User: The target is a bacterial Roadblock/LAMTOR2 domain-containing protein.

Target sequence: MTAGKGTLAELRPDFELLVGPLFDLSETLLRKHGDFLPHGAVLDNGGQVTLVAAPPTGEYATSTEVLPHLHEALRAHARDVSLRAVAVAESVEVTLEGKKATRAIKVLVEHARGLTVAFYMPFEKKLMRGFVMGEMFGVEAQAEVTPWAAQSTNANPEHA

Starting minibinder: MEVYDAEVFARGSDDKNPLNFFYASPDQLKEFVEDARAKGDEVEEEDGIIRVYGKDKDGNERVYEIEKIM

Modelled complex:
């Protein structure tokens, strides 16, 4: 049964299944290396989460170089397996209204129900304390990987 | 979710800082090691750490130190 665009309240369990592990992995990599390259995961219809990674293409790989390969790997998974969601984690800088620029772990989750949300966890490297994580927040965002948001918008919910 | 982390070092260097790092799923790790062995690269495993003595895409000699982190 095709329904209209999902809401965050409705889809929260699926988002939590991807967001938790990706923040955990990102934080682990951050503490180990001081930064990290983009990585992703997929959530299948059975509730299984699978890591999707794209190895660096060279000695000095950057997020800009890795992201297109990661996106295509996620799209390939979506073609091969029925998925409820995909997600991409990356190290970014963000500037929120009224705040200074800060680094953050960003997890962009795109759900098959058409909702895309970017979750941010700010962080700082503190003298003598290492990396300190701030409060997570989320905002609705544009899909970057899947066609699901456009498909849900174009879908007629007459059989909802 | 199982995750492996790889640190990339220049072969023969005393520098403890890696040149780069990447991560892999179990399947990607298996493929990486199988490709290395097929090329004749030396692969060691000791105390939960896998070391691959190979080359990057440009032919530079590298040591990949790989361990499970999740």
């Amino acid at each position: 049964m095709t329904a209209g665009k999902g809401t965050l309240a409705e889809l929260r369990p699926d988002f939590e299944l991807l967001v938790g592990p990706l923040f955990d992995l990102s934080e682990t990599l951050l503490r180990k290396h001081g930064d990290f390259l983009p990585h992703g995961a997929v959530l299948d219809n059975g509730g299984q989460v699978t890591l999707v990674a794209a190895p660096p293409t060279g000695e000095y790989a950057t997020s800009t170089e890795v992201l297109p390969h990661l996106h295509e790997a996620l799209r390939a998974h979506a073609r091969d397996v029925s998925l409820r969601a995909v997600a991409v984690a990356e190290s970014v800088e963000v500037t929120l209204e009224g705040k200074k620029a800060t680094r953050a772990i960003k997890v962009l989750v795109e759900h098959a129900r058409g909702l895309t949300v970017a979750f941010y966890m700010p962080f700082e490297k503190k003298l003598m304390r290492g990396f300190v994580m701030g409060e997570m927040f989320g905002v609705e965002a544009q899909a970057e990987v899947t066609p699901w948001a456009a498909q849900s918008t174009n879908a007629n919910p007459e059989h909802a | 979710m199982e995750v492996y982390d790889a640190e990339v070092f220049a072969r023969g260097s005393d520098d403890k800082n890696p040149l780069n790092f990447f991560y892999a799923s179990p399947d990607q790790l298996k493929e990486f090691v199988e490709d290395a062995r097929a090329k004749g690269d030396e692969v060691e495993e000791e105390d939960g750490i896998i070391r691959v003595y190979g080359k990057d895409k440009d032919g530079n000699e590298r040591v990949y130190e790989i361990e499970k982190i999740m």

Expert: All structures and effects discussed here come from computation, and none from experiment.

User: What does E7H do to the binder in the first round?

Expert: It is predicted to be damaging, so the starting design remains the running best. Glu7, on the binder's first strand, rests against target His33. The histidine variant has no reliable modelled pose, leaving its contacts unknown.

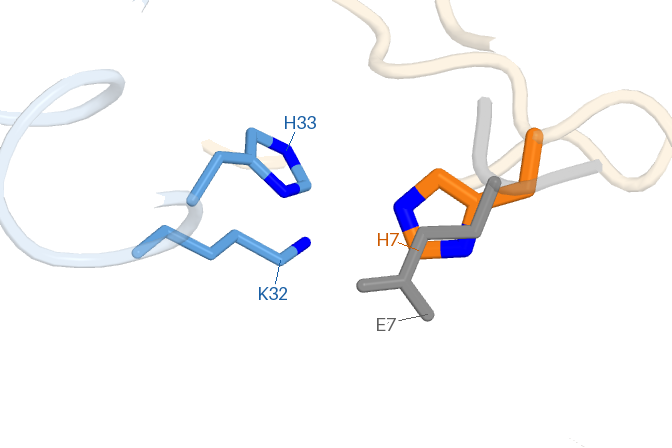
E7H near target Lys32 and His33, with the old side chain gray, the new one orange and target residues blue. Each close-up shows one of several predicted models, with close polar atoms joined by dashes; the description keeps to bonds found in a majority of the models.

User: What about F21T+D56R?

Expert: Predicted binding is reduced. Binder Phe21, on strand two, lies against target His33 and Phe36, while binder Asp56, on strand four, sits near the similarly charged target Glu59. Arginine might seem a better partner, but the variant cannot be placed confidently, and neither replacement can be blamed alone.

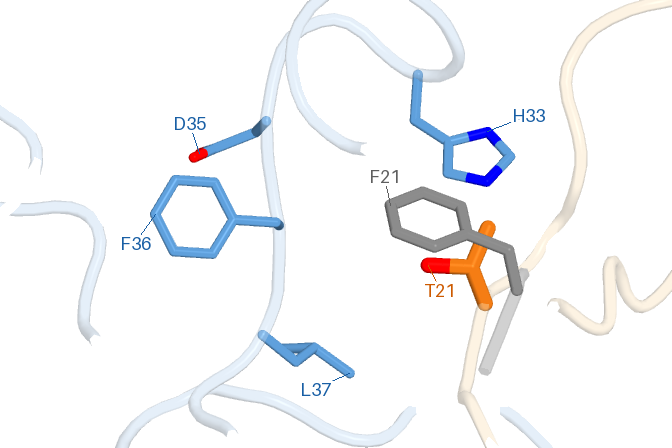
F21T with target His33, Phe36 and Leu37.

User: And E7I?

Expert: This also reduces predicted binding, again without a dependable pose. Both histidine and isoleucine remove a negative charge, so an acidic side chain may suit the spot beside target His33.

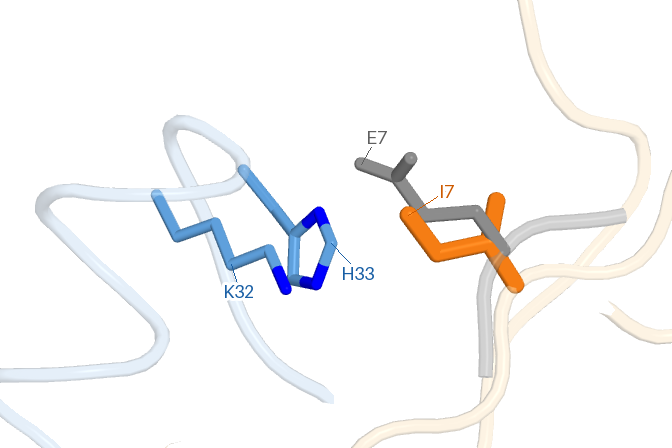
E7I with target Lys32 and His33.

User: How does Y23W fare?

Expert: It is predicted to be tolerated, but is not carried forward. Binder Tyr23, on strand two, touches target Leu29 and Leu37 and hydrogen-bonds to the Leu37 backbone. Tryptophan instead meets target Leu25, His39, Leu51, Val52 and Ala53, while binder Val3 loses target Leu51 and binder Gln28 loses target Ala53. The gains and losses seem to cancel.

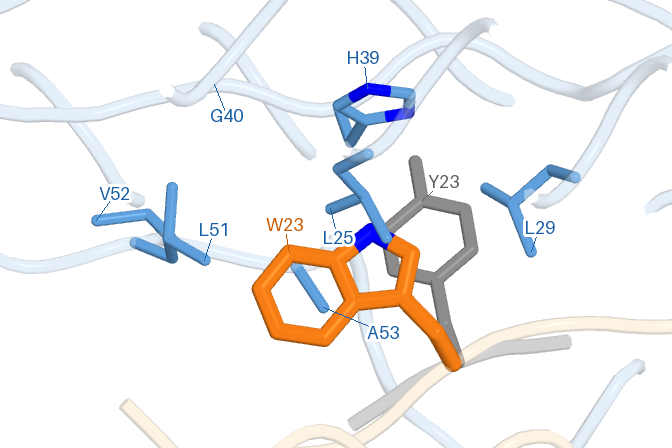
Y23W with target Leu25, Leu29, His39 and Leu51.

User: What happens with D5L+K57T?

Expert: The pair is predicted to be damaging. Binder Asp5, on strand one, forms a salt bridge with target Lys32 and a hydrogen bond to target His33; the binder's loop residue Lys57 has no lasting contact. A leucine side chain can make neither bond, a plausible cause, but the new pose is uncertain and the replacements come together.

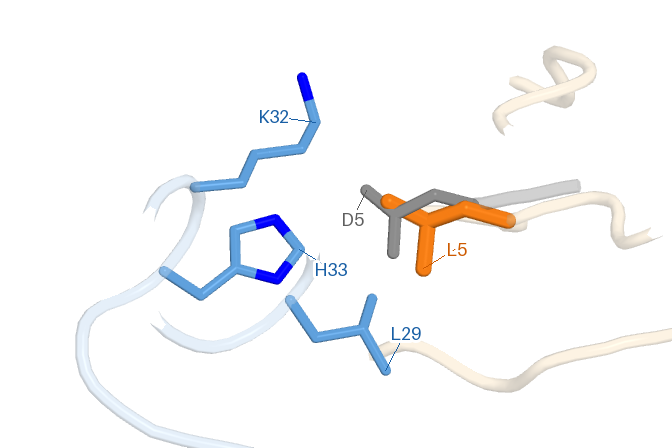
D5L with target Leu29, Lys32 and His33.

User: What does A24M do?

Expert: Predicted binding is greatly improved, and this becomes the running best. Ala24, on the binder's second strand, only grazes target Leu51, whereas methionine reaches target Pro56. Binder Met1 also gains target Leu25 and Val49, and binder Ser25 gains target Leu51, though binder Gln28 stops packing against target Ala53. The longer nonpolar side chain probably fills spare room beside the proline ring and helps seat the binder.

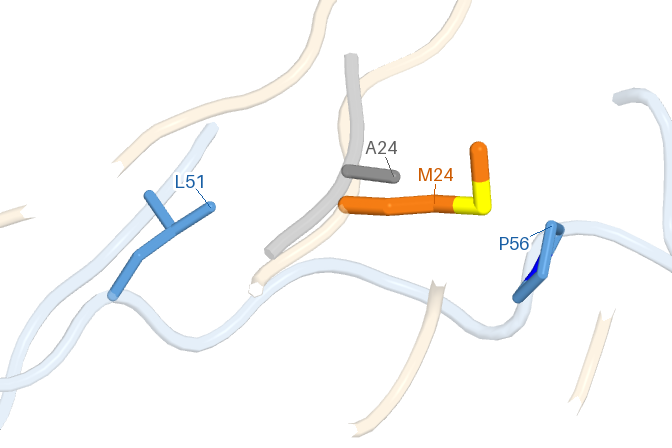
A24M with target Leu51 and Pro56.

User: With Met24 in place, what about M1F?

Expert: It is predicted to be strongly damaging. Met1, in the binder's opening loop, spans target Pro21, Leu25, Val49, Thr50 and Leu51. Phenylalanine keeps only Pro21, Val49 and Leu51, and binder Tyr23, Ser25 and Phe32 lose contacts too. A rigid ring apparently follows this largely hydrophobic patch less well than a flexible chain.

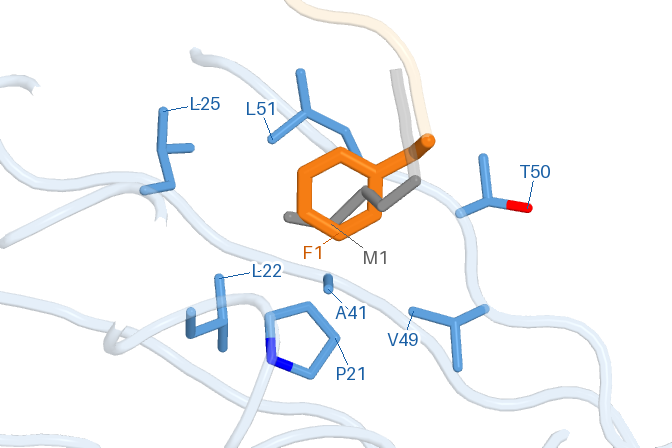
M1F with target Pro21, Leu25, Val49 and Leu51.

User: And M70L?

Expert: Predicted binding is sharply reduced. Met70, ending the binder's fifth strand, lies against target Asp24 and Leu25; leucine retains only Leu25. Binder Met1 also loses target Val49, and binder Ser25 loses target Leu51. Leucine is hydrophobic too, so its shorter, branched shape may be the problem.

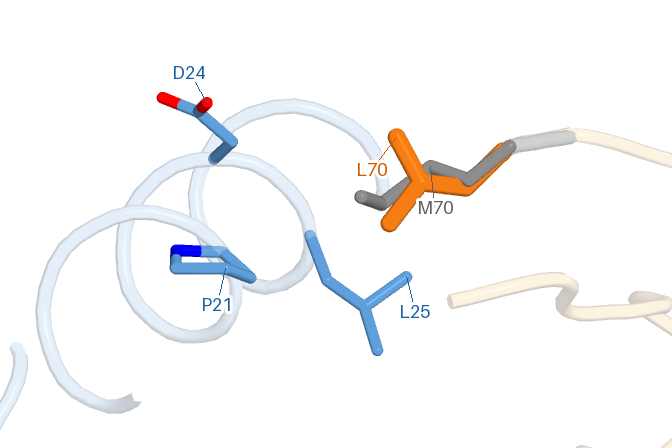
M70L with target Pro21, Asp24 and Leu25.

User: How does M1A compare with the running best?

Expert: It is predicted to be very damaging. Alanine keeps target Thr50 and Leu51 but loses Pro21, Leu25 and Val49, presumably for lack of reach. New contacts from binder Gln28 to target Ala54 and Pro56 do not compensate.

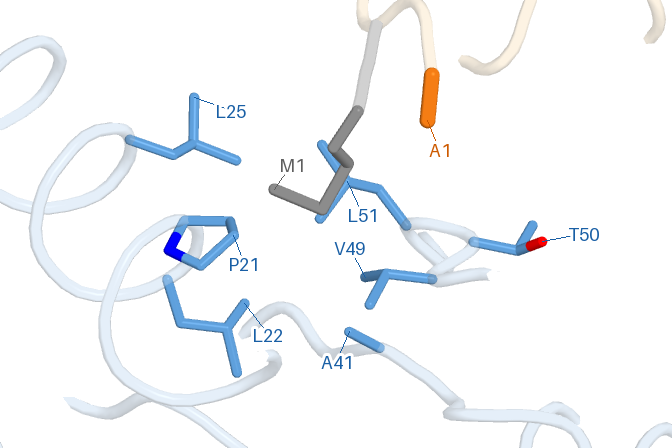
M1A with target Pro21, Leu25, Thr50 and Leu51.

User: What about M1V?

Expert: Here too, predicted binding is greatly reduced. Of methionine's partners, valine touches only target Leu51. Binder Phe32 also loses target Pro56, and binder Ile69 loses target Leu25. Being nonpolar seems insufficient at this position.

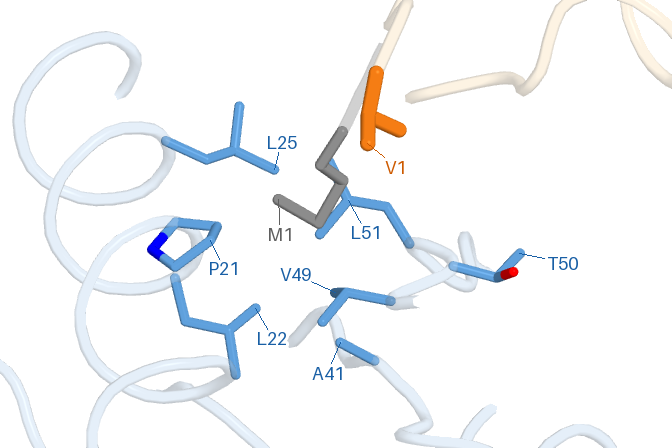
M1V with target Pro21, Leu25, Val49 and Leu51.

User: What comes of D5E+N20Y?

Expert: Together they are predicted to be highly damaging. Glutamate preserves aspartate's bonds to target Lys32 and His33. On the binder's second strand, Asn20 hydrogen-bonds to the backbone of target Tyr60, whereas tyrosine leans on target Gly58 and Glu59. Binder Glu7 gains a salt bridge to target Lys32, but binder Phe21 loses target Phe36 and Leu37, and binder Met24 loses target Pro56. That lost packing may explain the result, though neither replacement is isolated.

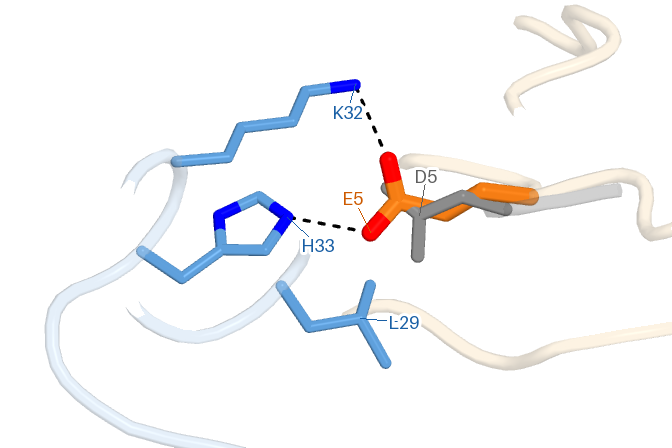
D5E with target Leu29, Lys32 and His33.

User: And F21R?

Expert: Predicted binding is essentially unchanged, and the running best keeps Phe21. Its ring contacts target His33, Phe36 and Leu37. Arginine gives up the latter two but stays against His33 and adds a hydrogen bond to it, which may offset part of the loss.

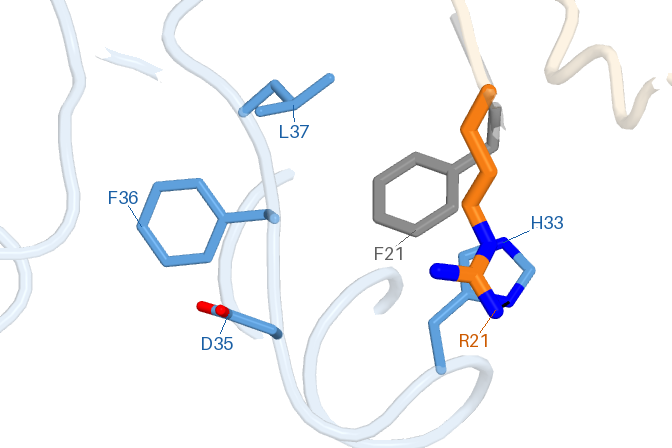
F21R with target His33, Phe36 and Leu37.

User: What does a round with D5H+D56N show?

Expert: Predicted binding is much reduced. Histidine keeps the hydrogen bond to target His33 but loses the salt bridge to target Lys32, and binder Glu67 loses its bridge to that lysine too. Asparagine swaps a like-charge pairing with target Glu59 for a hydrogen bond, and binder Arg62 gains a salt bridge there. The losses at Lys32, plus reduced packing by binder Phe21 and Ile69, may outweigh those gains, but the two effects cannot be separated.

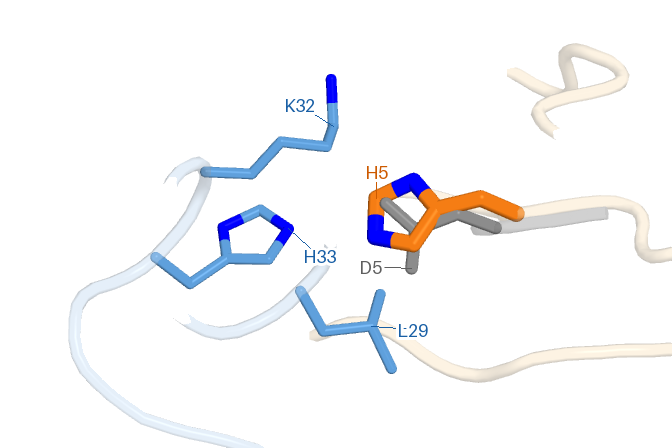
D5H with target Leu29, Lys32 and His33.

User: How about M1K?

Expert: This replacement is predicted to be severely damaging. Lysine merely brushes target Leu51, and binder Val3 and Ser25 both lose that leucine. It is long and flexible like methionine, but its charge probably suits the hydrophobic patch poorly.

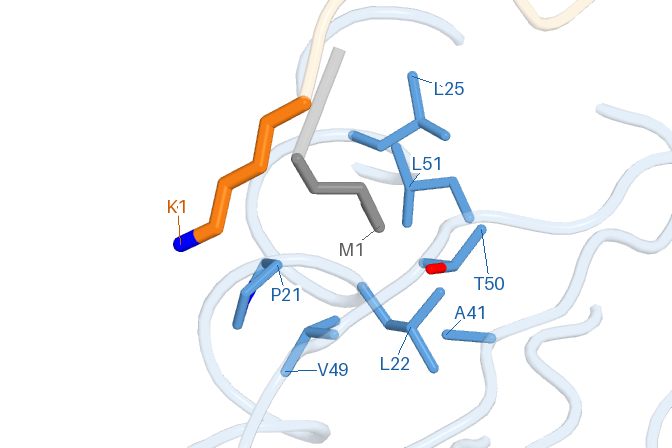
M1K with target Pro21, Leu25, Val49 and Leu51.

User: What is the effect of M70W?

Expert: It greatly reduces predicted binding. Tryptophan still touches target Asp24 and Leu25, but binder Met1 loses target Pro21, Leu25 and Val49. Both ends of the binder meet the same patch, so a bulky ring at one end may dislodge the other.

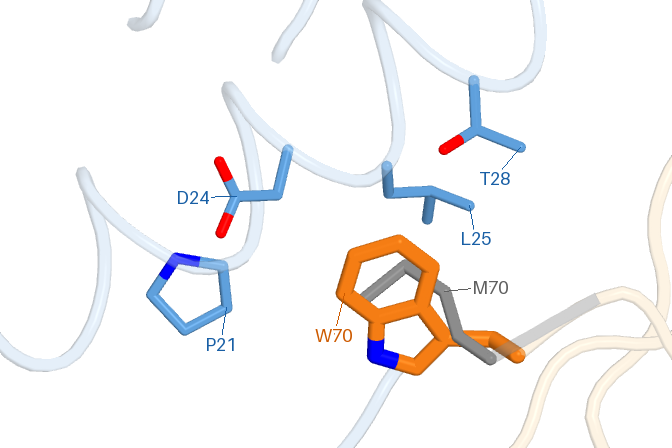
M70W with target Pro21, Asp24, Leu25 and Thr28.

User: And K57I?

Expert: It is predicted to be tolerated, and the running best stays as it is. Binder Lys57 only skims target Gly58 and Glu59, and isoleucine makes no persistent contact, so there seems little to lose or gain.

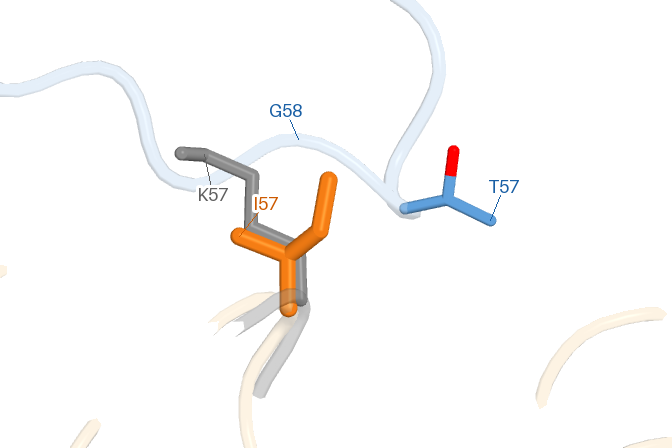
K57I with target Thr57 and Gly58.

User: What does F22V do?

Expert: It leaves predicted binding about unchanged and is not kept. Binder Phe22, on strand two, rests on target Pro56, as does valine, suggesting that a ring is dispensable. Binder Phe32 and Lys57 gain contacts with target Thr57, and binder Arg62 pairs with target Glu59, without net benefit.

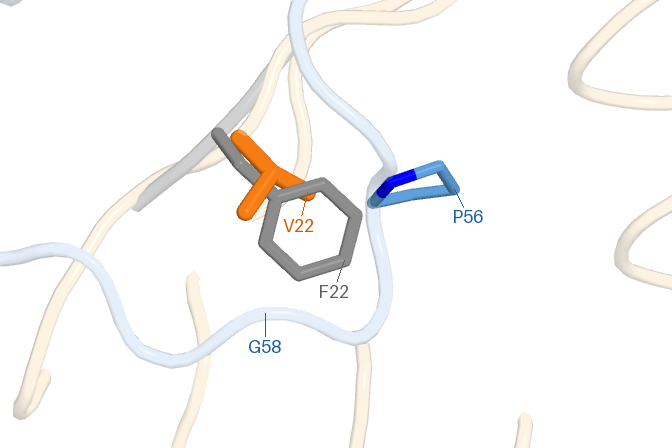
F22V with target Pro56 and Gly58.

User: How does F21Q fare?

Expert: It is predicted to be strongly damaging. Glutamine loses target Phe36 and Leu37 while touching and hydrogen-bonding to target His33. The tolerated arginine does the same, so these contacts do not explain the difference.

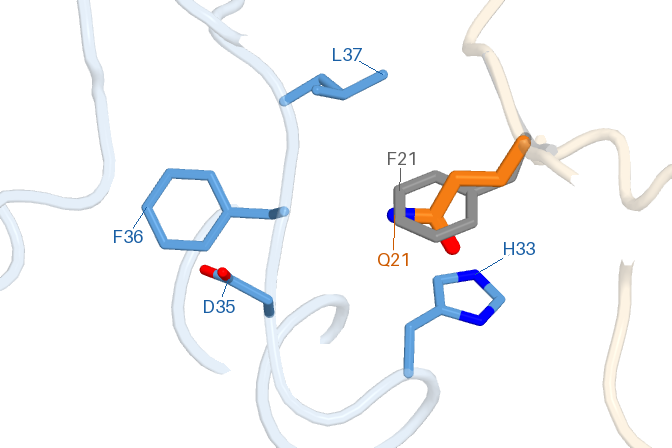
F21Q with target His33, Phe36 and Leu37.

User: What about A10V+N20H?

Expert: The pair is predicted to be advantageous and joins the running best. Position 10, on the binder's first strand, has no stable target contact as alanine or valine. Histidine trades asparagine's hydrogen bond to the target Tyr60 backbone for packing against target Glu59 and Ala61. That may fit the target loop better, while valine may favor the binder's strand, but neither can be credited alone.

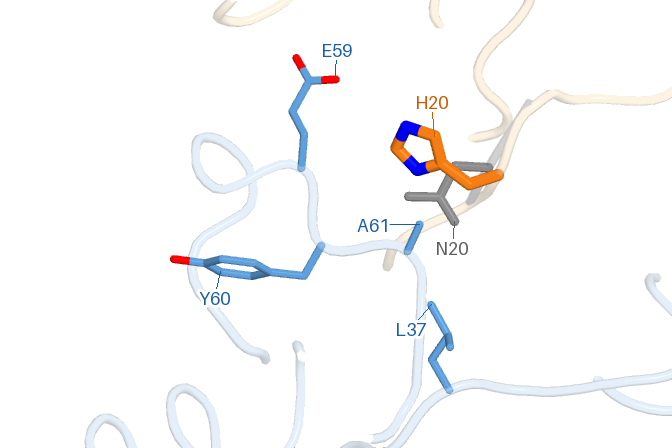
N20H with target Leu37, Glu59, Tyr60 and Ala61.

User: Which design is best overall?

Expert: The one carrying A10V+N20H+A24M. Its predicted binding is greatly improved over the start, and its interface is modelled with confidence.

Final sequence: MEVYDAEVFVRGSDDKNPLHFFYMSPDQLKEFVEDARAKGDEVEEEDGIIRVYGKDKDGNERVYEIEKIM

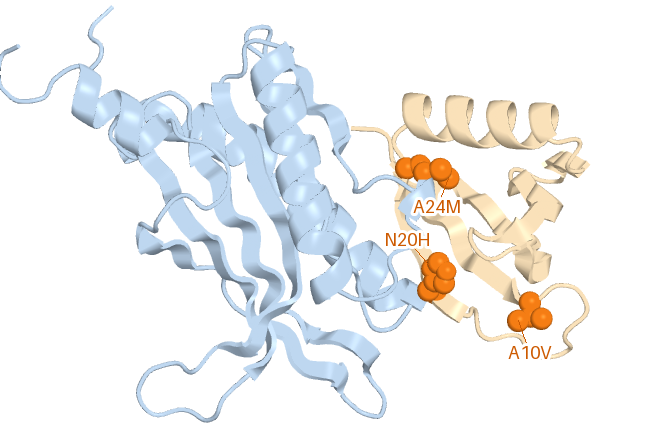
The final complex, with the target pale blue, the binder pale orange and side chains that differ from the start as orange spheres.

User: What does this target want from a binder?

Expert: The predictions favor long, flexible, nonpolar side chains at binder positions 1 and 70, around target Pro21 and Leu25, and at 24, against target Pro56. Methionine serves at all three. They also favor keeping binder Asp5, Glu7 and Glu67 acidic beside target Lys32 and His33, although Asp5 changes only in paired replacements and Glu67 is never replaced.

Along the binder's second strand, they support phenylalanine or arginine at 21, phenylalanine or valine at 22, a large aromatic at 23, and histidine at 20 when accompanied by Val10. They argue against small, aromatic or charged replacements for Met1, leucine or tryptophan at 70, glutamine at 21, and changes that sacrifice the salt bridges to target Lys32.